User: How does a nanobody grip a surface where charged side chains sit among aromatic and aliphatic ones, along strands and loops whose backbone also needs hydrogen-bond partners? That is the problem at this site on a DUF2283 domain-containing protein.

Target sequence: MKLEYDKSVDAAYIYLKYPLSDGEVKRSVECKKDIIFDFDDHGKLIGVEILNAKKVLGRKVIAESQTV

Starting nanobody: QVQLVESGGGLVQPGGSLRLSCAASGSDISDYSMGWYRQAPGKQRELVAHITPSDSTNYADSVKGRFTISRDNAKNTVYLQMNSLKPEDTAVYYCNESDISVFLLLRGIRSGDDSWGQGTQVTVSS

Here is the predicted structure of the unmutated complex.
Amino acid sequence: MKLEYDKSVDAAYIYLKYPLSDGEVKRSVECKKDIIFDFDDHGKLIGVEILNAKKVLGRKVIAESQTV
Amino acid sequence: QVQLVESGGGLVQPGGSLRLSCAASGSDISDYSMGWYRQAPGKQRELVAHITPSDSTNYADSVKGRFTISRDNAKNTVYLQMNSLKPEDTAVYYCNESDISVFLLLRGIRSGDDSWGQGTQVTVSS
């Protein structure tokens, strides 16, 4: 499990499977504004994207998510 | 099969405006994330603007406040309003429909079912 943040678009990603390869995400479902669940072709949840991440996650979570 | 057709590009002077359109067929855009990307010669394709099914939007810092993404689900069309154009905005602009969001696309990870248009040229010069 890995949490990444991209400051250029203010978006974060929670990897439930890491790394992700091309084509692994088969279906994305927006559950609530700014929260998107990504599923593989077997219906398993493999990631969660969070848009407007500063607003949604708070600064403490974002500071702990930044990795190299 | 999904087809995306961009239009509205052209030559414009600095400070001018253009509106790009992306007409989709073979899918209902209301179910997908839609985006505009651009690629200048010798550069990598970069995100310009992104909109989710719930109309949450994201913009590249370089265009924030000048560009606006929108969509008309009844016409199955996504738009990019480009104001205050600069020479640095010169590029081929591509429409994207994807199951995945902007985060993974910026990392170079492609969806199994994402679709791209063929692009429309925007040139900003005096």
């Amino acid at each position: 499990m890995k949490l990444e943040y991209d400051k250029s678009v203010d978006a974060a990603y929670i990897y439930l499977k890491y790394p992700l390869s091309d084509g692994e995400v088969k279906r994305s479902v927006e559950c609530k504004k700014d929260i998107i669940f990504d599923f593989d072709d077997h219906g398993k949840l493999i990631g969660v994207e969070i848009l407007n991440a500063k607003k949604v996650l708070g600064r403490k979570v974002i500071a702990e998510s930044q990795t190299v | 099969q999904v087809q995306l057709v961009e239009s509205g590009g052209g030559l414009v002077q600095p400070g001018g405006s253009l509106r790009l359109s992306c007409a989709a067929s073979g899918s209902d855009i209301s179910d997908y994330s839609m985006g505009w990307y651009r690629q200048a010669p010798g550069k990598q394709r970069e995100l310009v603007a992104h909109i989710t099914p719930s109309d949450s939007t994201n913009y590249a810092d370089s265009v924030k406040g000048r560009f606006t993404i929108s969509r008309d689900n009844a016409k199955n069309t996504v738009y990019l309003q480009m104001n205050s154009l600069k020479p640095e905005d010169t590029a081929v602009y591509y429409c994207n429909e994807s199951d995945i969001s902007v985060f993974l696309l910026l990392r170079g990870i492609r969806s199994g079912d994402d679709s791209w248009g063929q692009g429309t040229q925007v040139t900003v010069s005096s």

Model: Every structure and outcome here is computed by a model rather than measured. Numbering runs sequentially along each chain, not by an antibody scheme.

At the start, the binder's CDR2 hydrogen-bonds to target Glu30, Asp34 and the Val9 backbone. In CDR3, binder Phe103 lies against target Glu4, Tyr5, Asp6, Ala11, Ala12, Tyr13, Tyr15 and Glu49, while binder Arg110 bonds to the loop at target Asp22 and Gly23. Each variant is compared with the working design, the best so far.

User: Binder Tyr59, in CDR2, only grazes target Ser8. Does the Tyr59→Arg variant lose affinity?

Model: No, predicted affinity is preserved. The arginine brushes target Ser8 and Val9, and binder Asp61 gains a backbone hydrogen bond to Ser8. Position 59 seems too peripheral for this swap to matter, and the starting design stays.

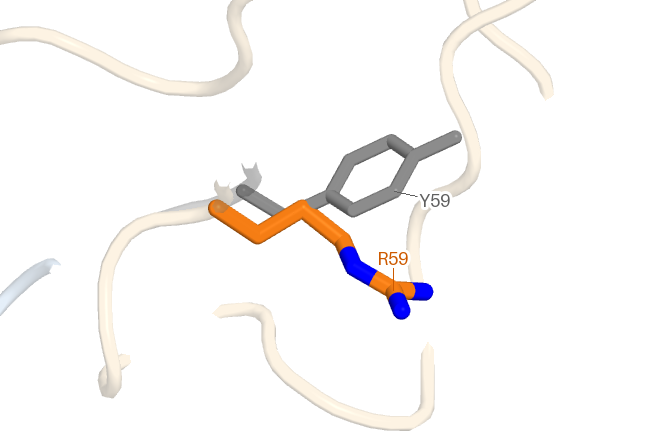
Tyr59→Arg, with the old side chain gray and the new one orange; target residues, blue in these close-ups, are too distant to be drawn here. Only one of the repeated predictions is pictured each time, with dashes for its possible hydrogen bonds; only those that persist from model to model count as bonds in the text.

User: Pro53, also in CDR2, makes faint contact with target Glu30. Does Pro53→Arg disrupt association?

Model: No, modelled association is essentially unaffected. The arginine hydrogen-bonds to the backbone of target Ser28, but that brings no clear benefit and is not kept.

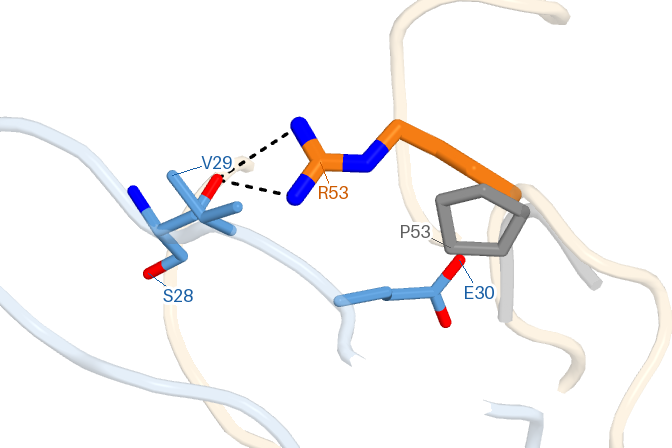
Pro53→Arg beside target Ser28, Val29 and Glu30.

User: Ser54 hydrogen-bonds to target Glu30 through both backbone and side chain. Would Ser54→Pro make binding worse or better?

Model: Worse, by prediction, and the model cannot place the binder reliably. Proline has neither a backbone NH nor a hydroxyl to offer the carboxylate, which probably explains the loss. Serine stays.

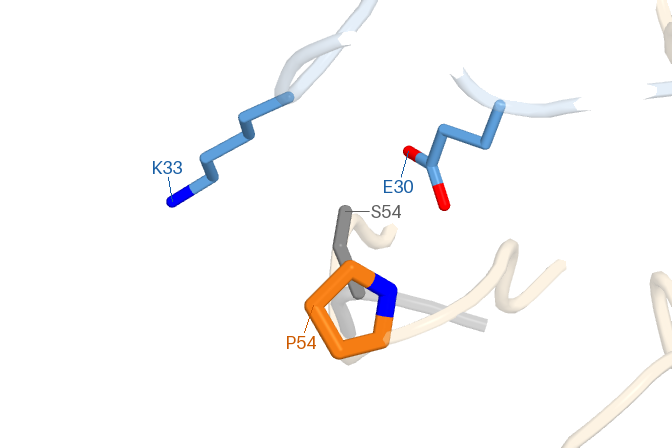
Ser54→Pro, laid onto the earlier design's pose, near target Glu30 and Lys33.

User: Ser56 rests against target Lys33 and hydrogen-bonds to Asp34. Should Ser56→Glu be avoided?

Model: Yes, predicted binding drops, and no dependable pose emerges. A carboxylate here would plausibly be repelled by target Asp34 and Glu30, despite the nearby lysine.

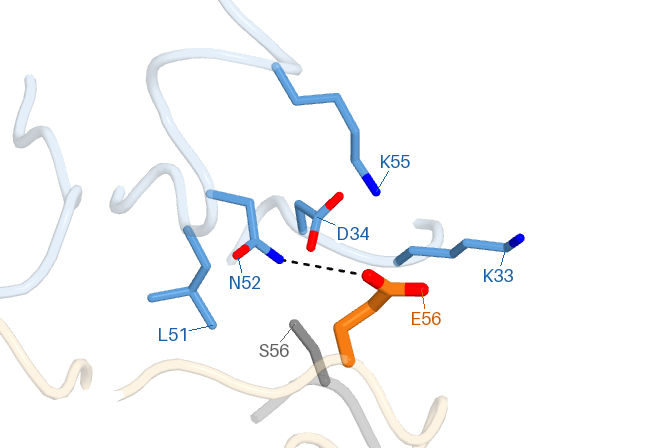
Ser56→Glu among target Lys33, Asp34, Leu51, Asn52 and Lys55.

User: Besides Ser56 with those contacts, Thr57 skims target Asn52 and Tyr59 skims Ser8. Does Ser56→Gly + Thr57→Ile + Tyr59→Lys do anything to binding at all?

Model: Not really, it is predicted to be neutral. Glycine gives up the bond to target Asp34, and the other two remain marginal. Binder Pro53 and Arg110 gain packing on target Glu30 and Asp22, respectively, perhaps compensating. The set is not kept.

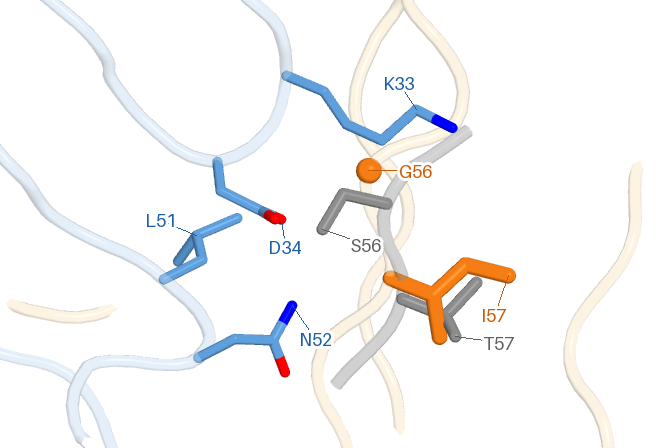
Ser56→Gly and Thr57→Ile with target Lys33, Asp34, Leu51 and Asn52.

User: In CDR3, Leu104 sits against target Tyr13 and Leu20. Does Leu104→Phe cost affinity?

Model: No, computed affinity holds. The ring keeps both partners and reaches target Tyr15, but binder Asp99 and Ile100 lose their contacts with target Ser28 and Val25. The patch appears to accept a larger hydrophobe without rewarding it, so leucine remains.

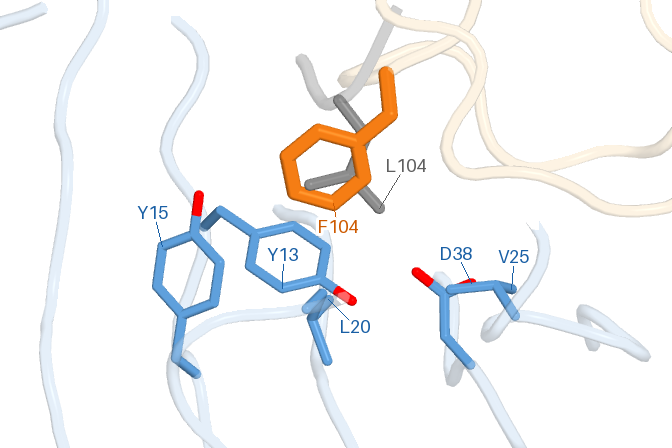
Leu104→Phe near target Tyr13, Tyr15, Leu20, Val25 and Asp38.

User: Arg107, in CDR3, forms a salt bridge with target Asp6. Does Arg107→Lys disrupt association?

Model: No, the model finds little difference. Lysine pairs with target Glu4 instead, apparently trading one acidic partner for another. The working design is unchanged.

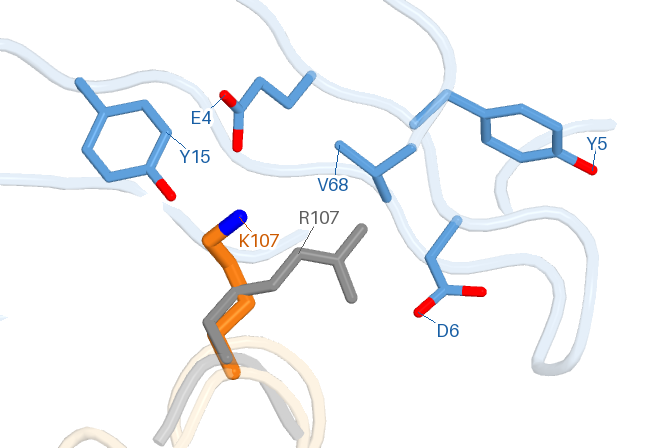
Arg107→Lys with target Glu4, Tyr5, Asp6, Tyr15 and Val68.

User: Ser54 bonds to target Glu30, Ser56 to Asp34, and Arg110 to Asp22 and Gly23. Would Ser54→Tyr + Ser56→Thr + Arg110→Lys be worse or better?

Model: Neither, as predicted, though the pose is too uncertain to read contacts from. That makes it weak evidence that these substitutions are tolerated, and none is adopted.

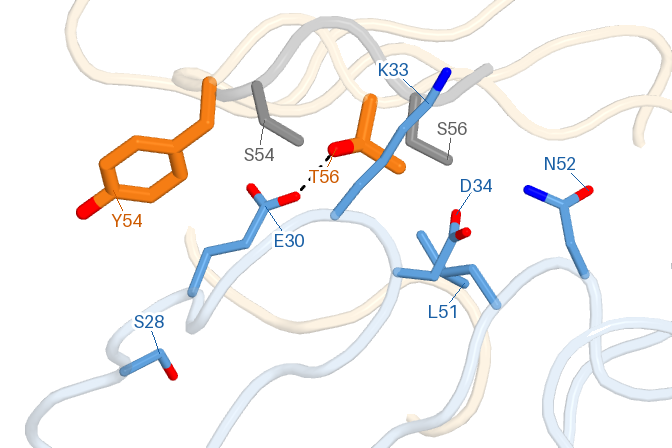
Ser56→Thr and Ser54→Tyr near target Ser28, Glu30, Lys33, Asp34, Leu51 and Asn52.

User: Back to Leu104, against target Tyr13 and Leu20. Should Leu104→Asp be avoided?

Model: Yes, binding is expected to fall, and the model settles on no clear pose. Since leucine and phenylalanine both fit, the likely problem is a short, charged side chain that must shed water to sit on a hydrophobic patch.

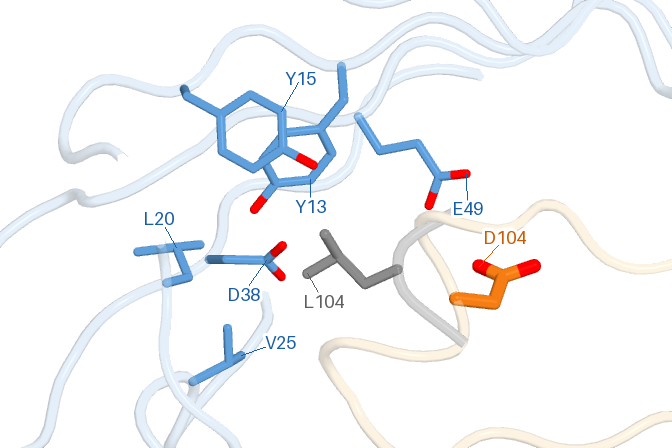
Leu104→Asp amid target Tyr13, Tyr15, Leu20, Val25, Asp38 and Glu49.

User: Does Ser54→Arg, replacing the serine that bonds to target Glu30, do anything to binding?

Model: Yes, it strengthens predicted binding, and this becomes the working design. Unlike proline, arginine keeps the backbone bond to target Glu30. It also hydrogen-bonds to the backbone of Glu30 and Cys31 and lies along Glu30, Lys32 and Lys33. That reach probably helps here, although binder Ser56 slips off Lys33.

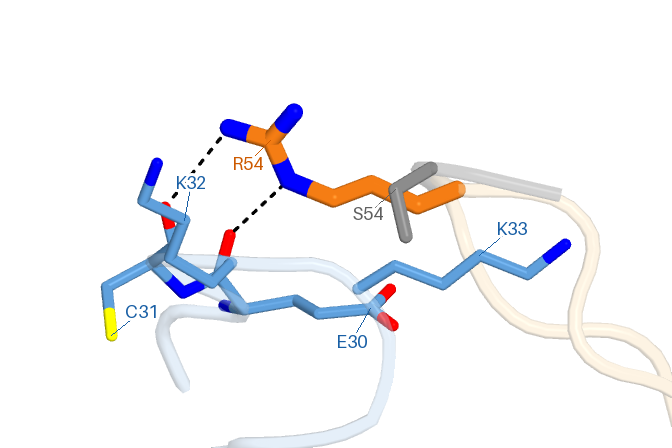
Ser54→Arg along target Glu30, Cys31, Lys32 and Lys33.

User: Ser56 now just hydrogen-bonds to target Asp34. Does the Ser56→Thr variant lose affinity?

Model: Yes, predicted affinity is lost, so serine stays. Threonine bonds to target Glu30 and presses on Asp34 and Leu51, while binder Arg54 loses its contacts with target Cys31, Lys32 and Lys33. In this setting, the extra methyl may rearrange the loop at its neighbor's expense.

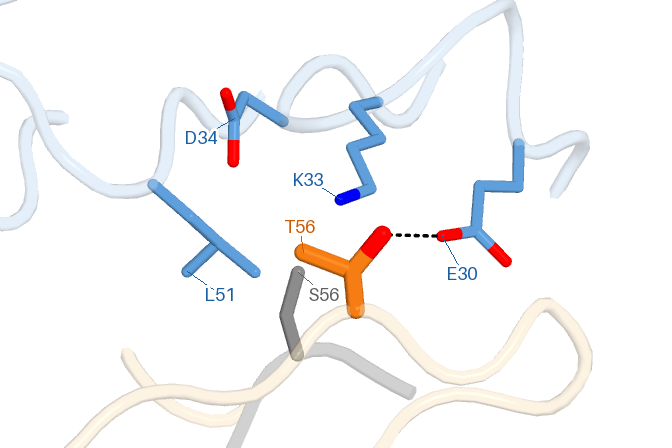
Ser56→Thr with target Glu30, Lys33, Asp34 and Leu51.

User: In CDR3, Ser101 hydrogen-bonds to target Glu49, Arg107 currently pairs with Glu4 and touches Val68, and Gly108 grazes Asp22. Does Ser101→Thr + Arg107→Tyr + Gly108→Asp disrupt association?

Model: Yes, modelled association suffers, and the set is dropped. Threonine keeps target Glu49 and adds Ile36, but tyrosine finds no stable partner, and the new aspartate sits near target Asp22. The lost salt bridge or charge repulsion could contribute, though no substitution can be singled out.

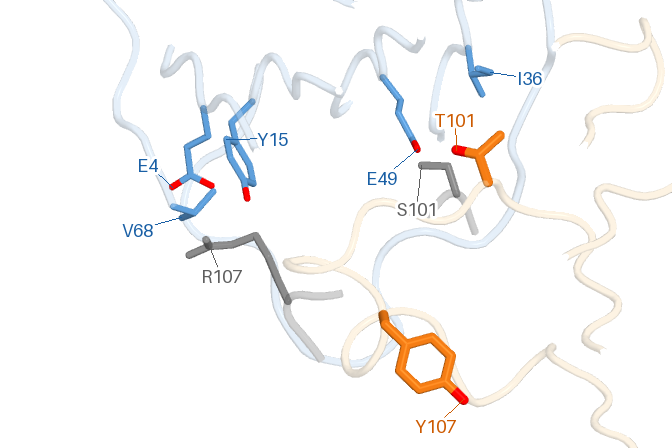
Ser101→Thr and Arg107→Tyr near target Glu4, Tyr15, Ile36, Glu49 and Val68.

User: Asn58, in CDR2, now only brushes target Val9 and Leu51. Would Asn58→Val make the binder worse or better?

Model: Better, in the prediction, and it joins the working design. Valine packs against both residues, and a nonpolar side chain likely suits them better than an amide without a hydrogen-bond partner. Binder Ser56 also gains a bond to the target Asp34 backbone, and binder Ser101 one to target Asp38.

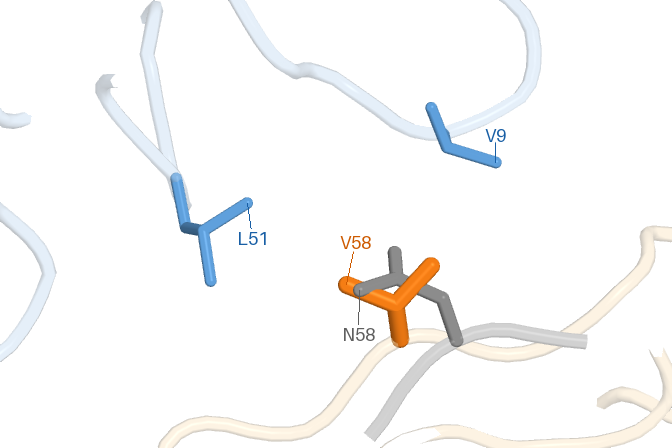
Asn58→Val beside target Val9 and Leu51.

User: In this design, Arg107 simply leans on target Val68. Should Arg107→Gln be avoided?

Model: Not necessarily; it is computed to be neutral. Glutamine makes the same contact, suggesting that positive charge is dispensable here. Arginine is retained.

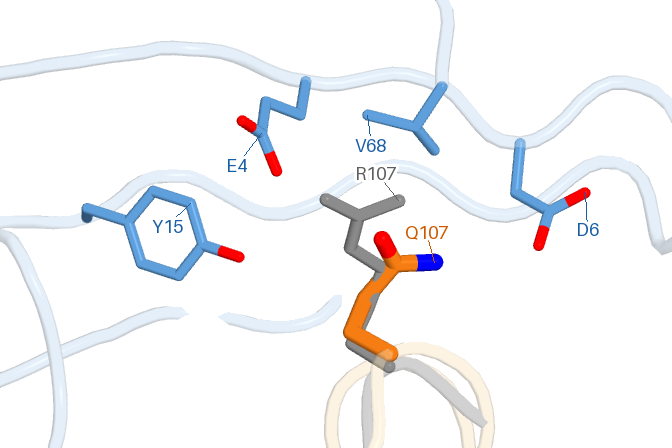
Arg107→Gln near target Glu4, Asp6, Tyr15 and Val68.

User: Tyr59 skims target Ser8 and Val9, the backbone of Val102 in CDR3 bonds to Glu49, and Arg107 touches Val68. Does Tyr59→His + Val102→His + Arg107→Leu do anything?

Model: Yes, it greatly weakens predicted binding and leaves no trustworthy pose, so it is rejected. Positions 59 and 107 have tolerated other residues, which casts suspicion on the histidine at 102, but nothing isolates it.

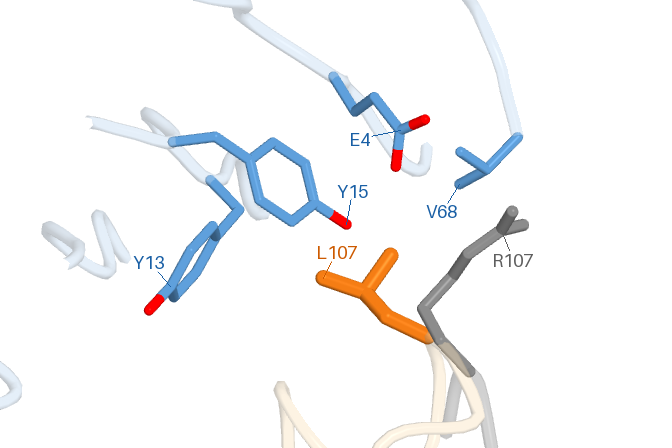
Arg107→Leu near target Glu4, Tyr13, Tyr15 and Val68.

User: Pro53 still sits at the fringe of target Glu30. Does Pro53→Val lose affinity?

Model: No, expected affinity is about the same. Valine's backbone, which has the NH that proline lacks, bonds to target Glu30, while binder Arg54 loses its bond to target Cys31. The two may cancel, and proline stays.

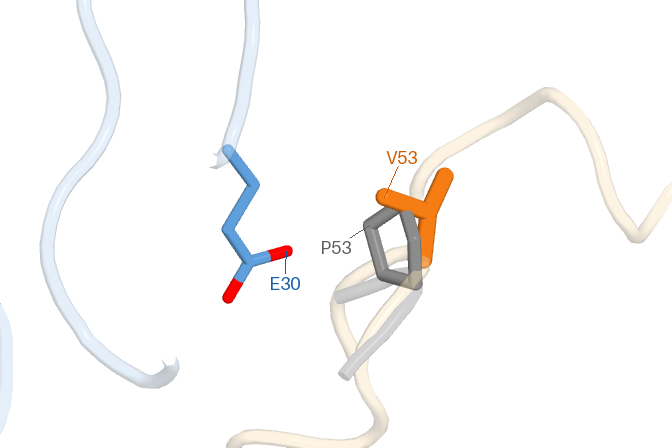
Pro53→Val next to target Glu30.

User: In CDR3, Val102 has its backbone bond to target Glu49, Ile109 rests on Leu20, and Asp113 grazes Lys26. Does Val102→Tyr + Ile109→Tyr + Asp113→Gln disrupt association?

Model: Yes, severely, according to the model, so it is discarded. Binder Tyr109 gains packing on target Tyr15 and backbone bonds to Gly23, Glu24 and Val25. But binder Tyr102 touches target Val9 and loses the Glu49 bond, Gln113 has no lasting contact, and Phe103 leaves target Asp6. A ring at 102 may displace the loop, although the other substitutions could share the blame.

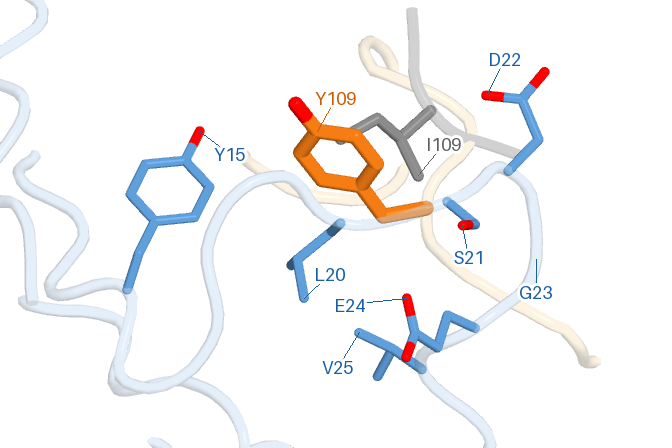
Ile109→Tyr with target Tyr15 and the stretch from Leu20 to Val25.

User: Ser56 bonds to the backbone and side chain of target Asp34, Val102 bonds to Glu49, and Gly112, in CDR3, skims Gly23. Would Ser56→Thr + Val102→Leu + Gly112→Glu be worse or better?

Model: Much better, by prediction, and all three enter the working design. Threonine bonds to target Lys33 and Asp34 and takes over packing on Leu51 from binder Val58. Leucine preserves the Glu49 backbone bond, and glutamate only brushes target Gly23 and Val25. Binder Ser101 gains packing on target Tyr13 and a backbone bond to Asp38, hinting at a better-seated CDR3.

Ser56→Thr alone was unfavorable before valine arrived at 58, so either its effect depends on context or its companions outweigh it. No single substitution can take the credit.

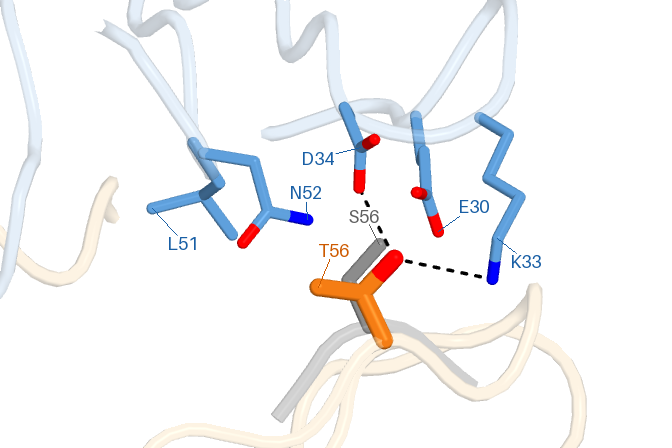
Ser56→Thr among target Glu30, Lys33, Asp34, Leu51 and Asn52.

User: Arg54 now lies along target Glu30 through Lys33, with hydrogen bonds to Glu30, Cys31 and Lys33. Should the reversion Arg54→Ser be avoided?

Model: Not necessarily; the prediction is neutral. Serine keeps the backbone bonds to target Glu30 and Lys33 and bonds to Glu30 through its hydroxyl. Arginine's earlier advantage seems to fade in this improved setting, but it stays in the working design.

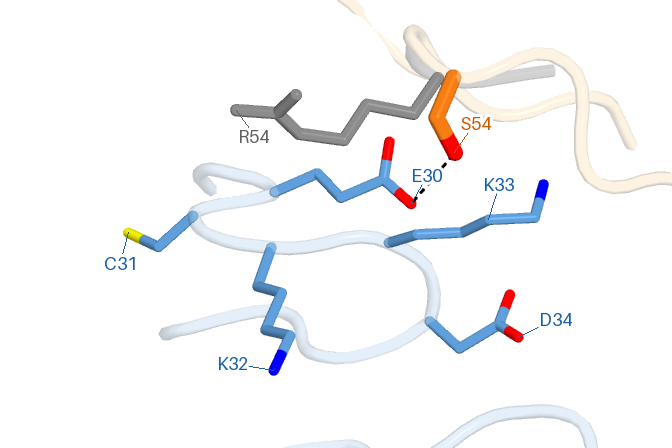
Arg54→Ser beside target Glu30, Cys31, Lys32, Lys33 and Asp34.

User: Which design comes out best overall?

Model: The one carrying Ser54→Arg + Ser56→Thr + Asn58→Val + Val102→Leu + Gly112→Glu. It is predicted to bind far better than the start, with a confidently modelled interface.

Final nanobody: QVQLVESGGGLVQPGGSLRLSCAASGSDISDYSMGWYRQAPGKQRELVAHITPRDTTVYADSVKGRFTISRDNAKNTVYLQMNSLKPEDTAVYYCNESDISLFLLLRGIRSEDDSWGQGTQVTVSS

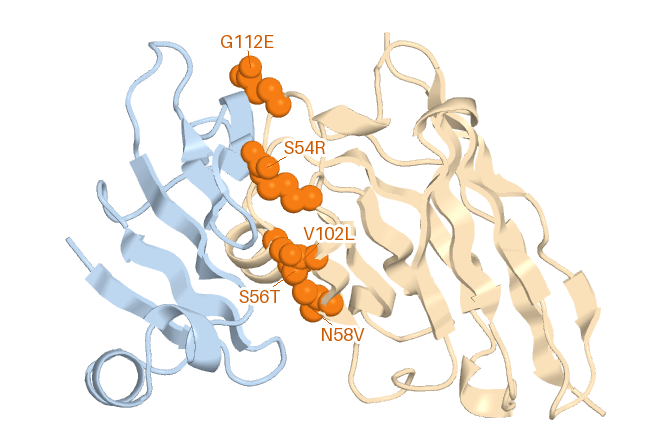
The final complex, with the target pale blue, the binder pale orange and side chains that differ from the start as orange spheres.

User: So what does this target want from a binder?

Model: The predictions favor a hydrophobic CDR3 core bordered by hydrogen bonds. Binder Phe103, never varied, has the broadest contact, including target Tyr13, Tyr15 and Glu49. Beside it, 104 suits leucine or phenylalanine, and 102 an aliphatic residue that keeps its backbone bond to target Glu49. Binder Ser101 bonds to target Asp38 and Arg110 to the Asp22–Gly23 loop, while binder Asp99 and Asp113 form salt bridges with target Arg27 and Lys26, respectively.

In CDR2, the predictions favor arginine or serine at 54, with a backbone NH available for target Glu30. They suit a small, uncharged residue at 56 near target Asp34, with threonine depending on context, and valine at 58 against target Val9. Binder positions 53, 59 and 107 accept some substitutions without gain.

They argue against proline at 54, glutamate at 56 and aspartate at 104, and more tentatively against aromatic rings at 102, which appear only in combinations.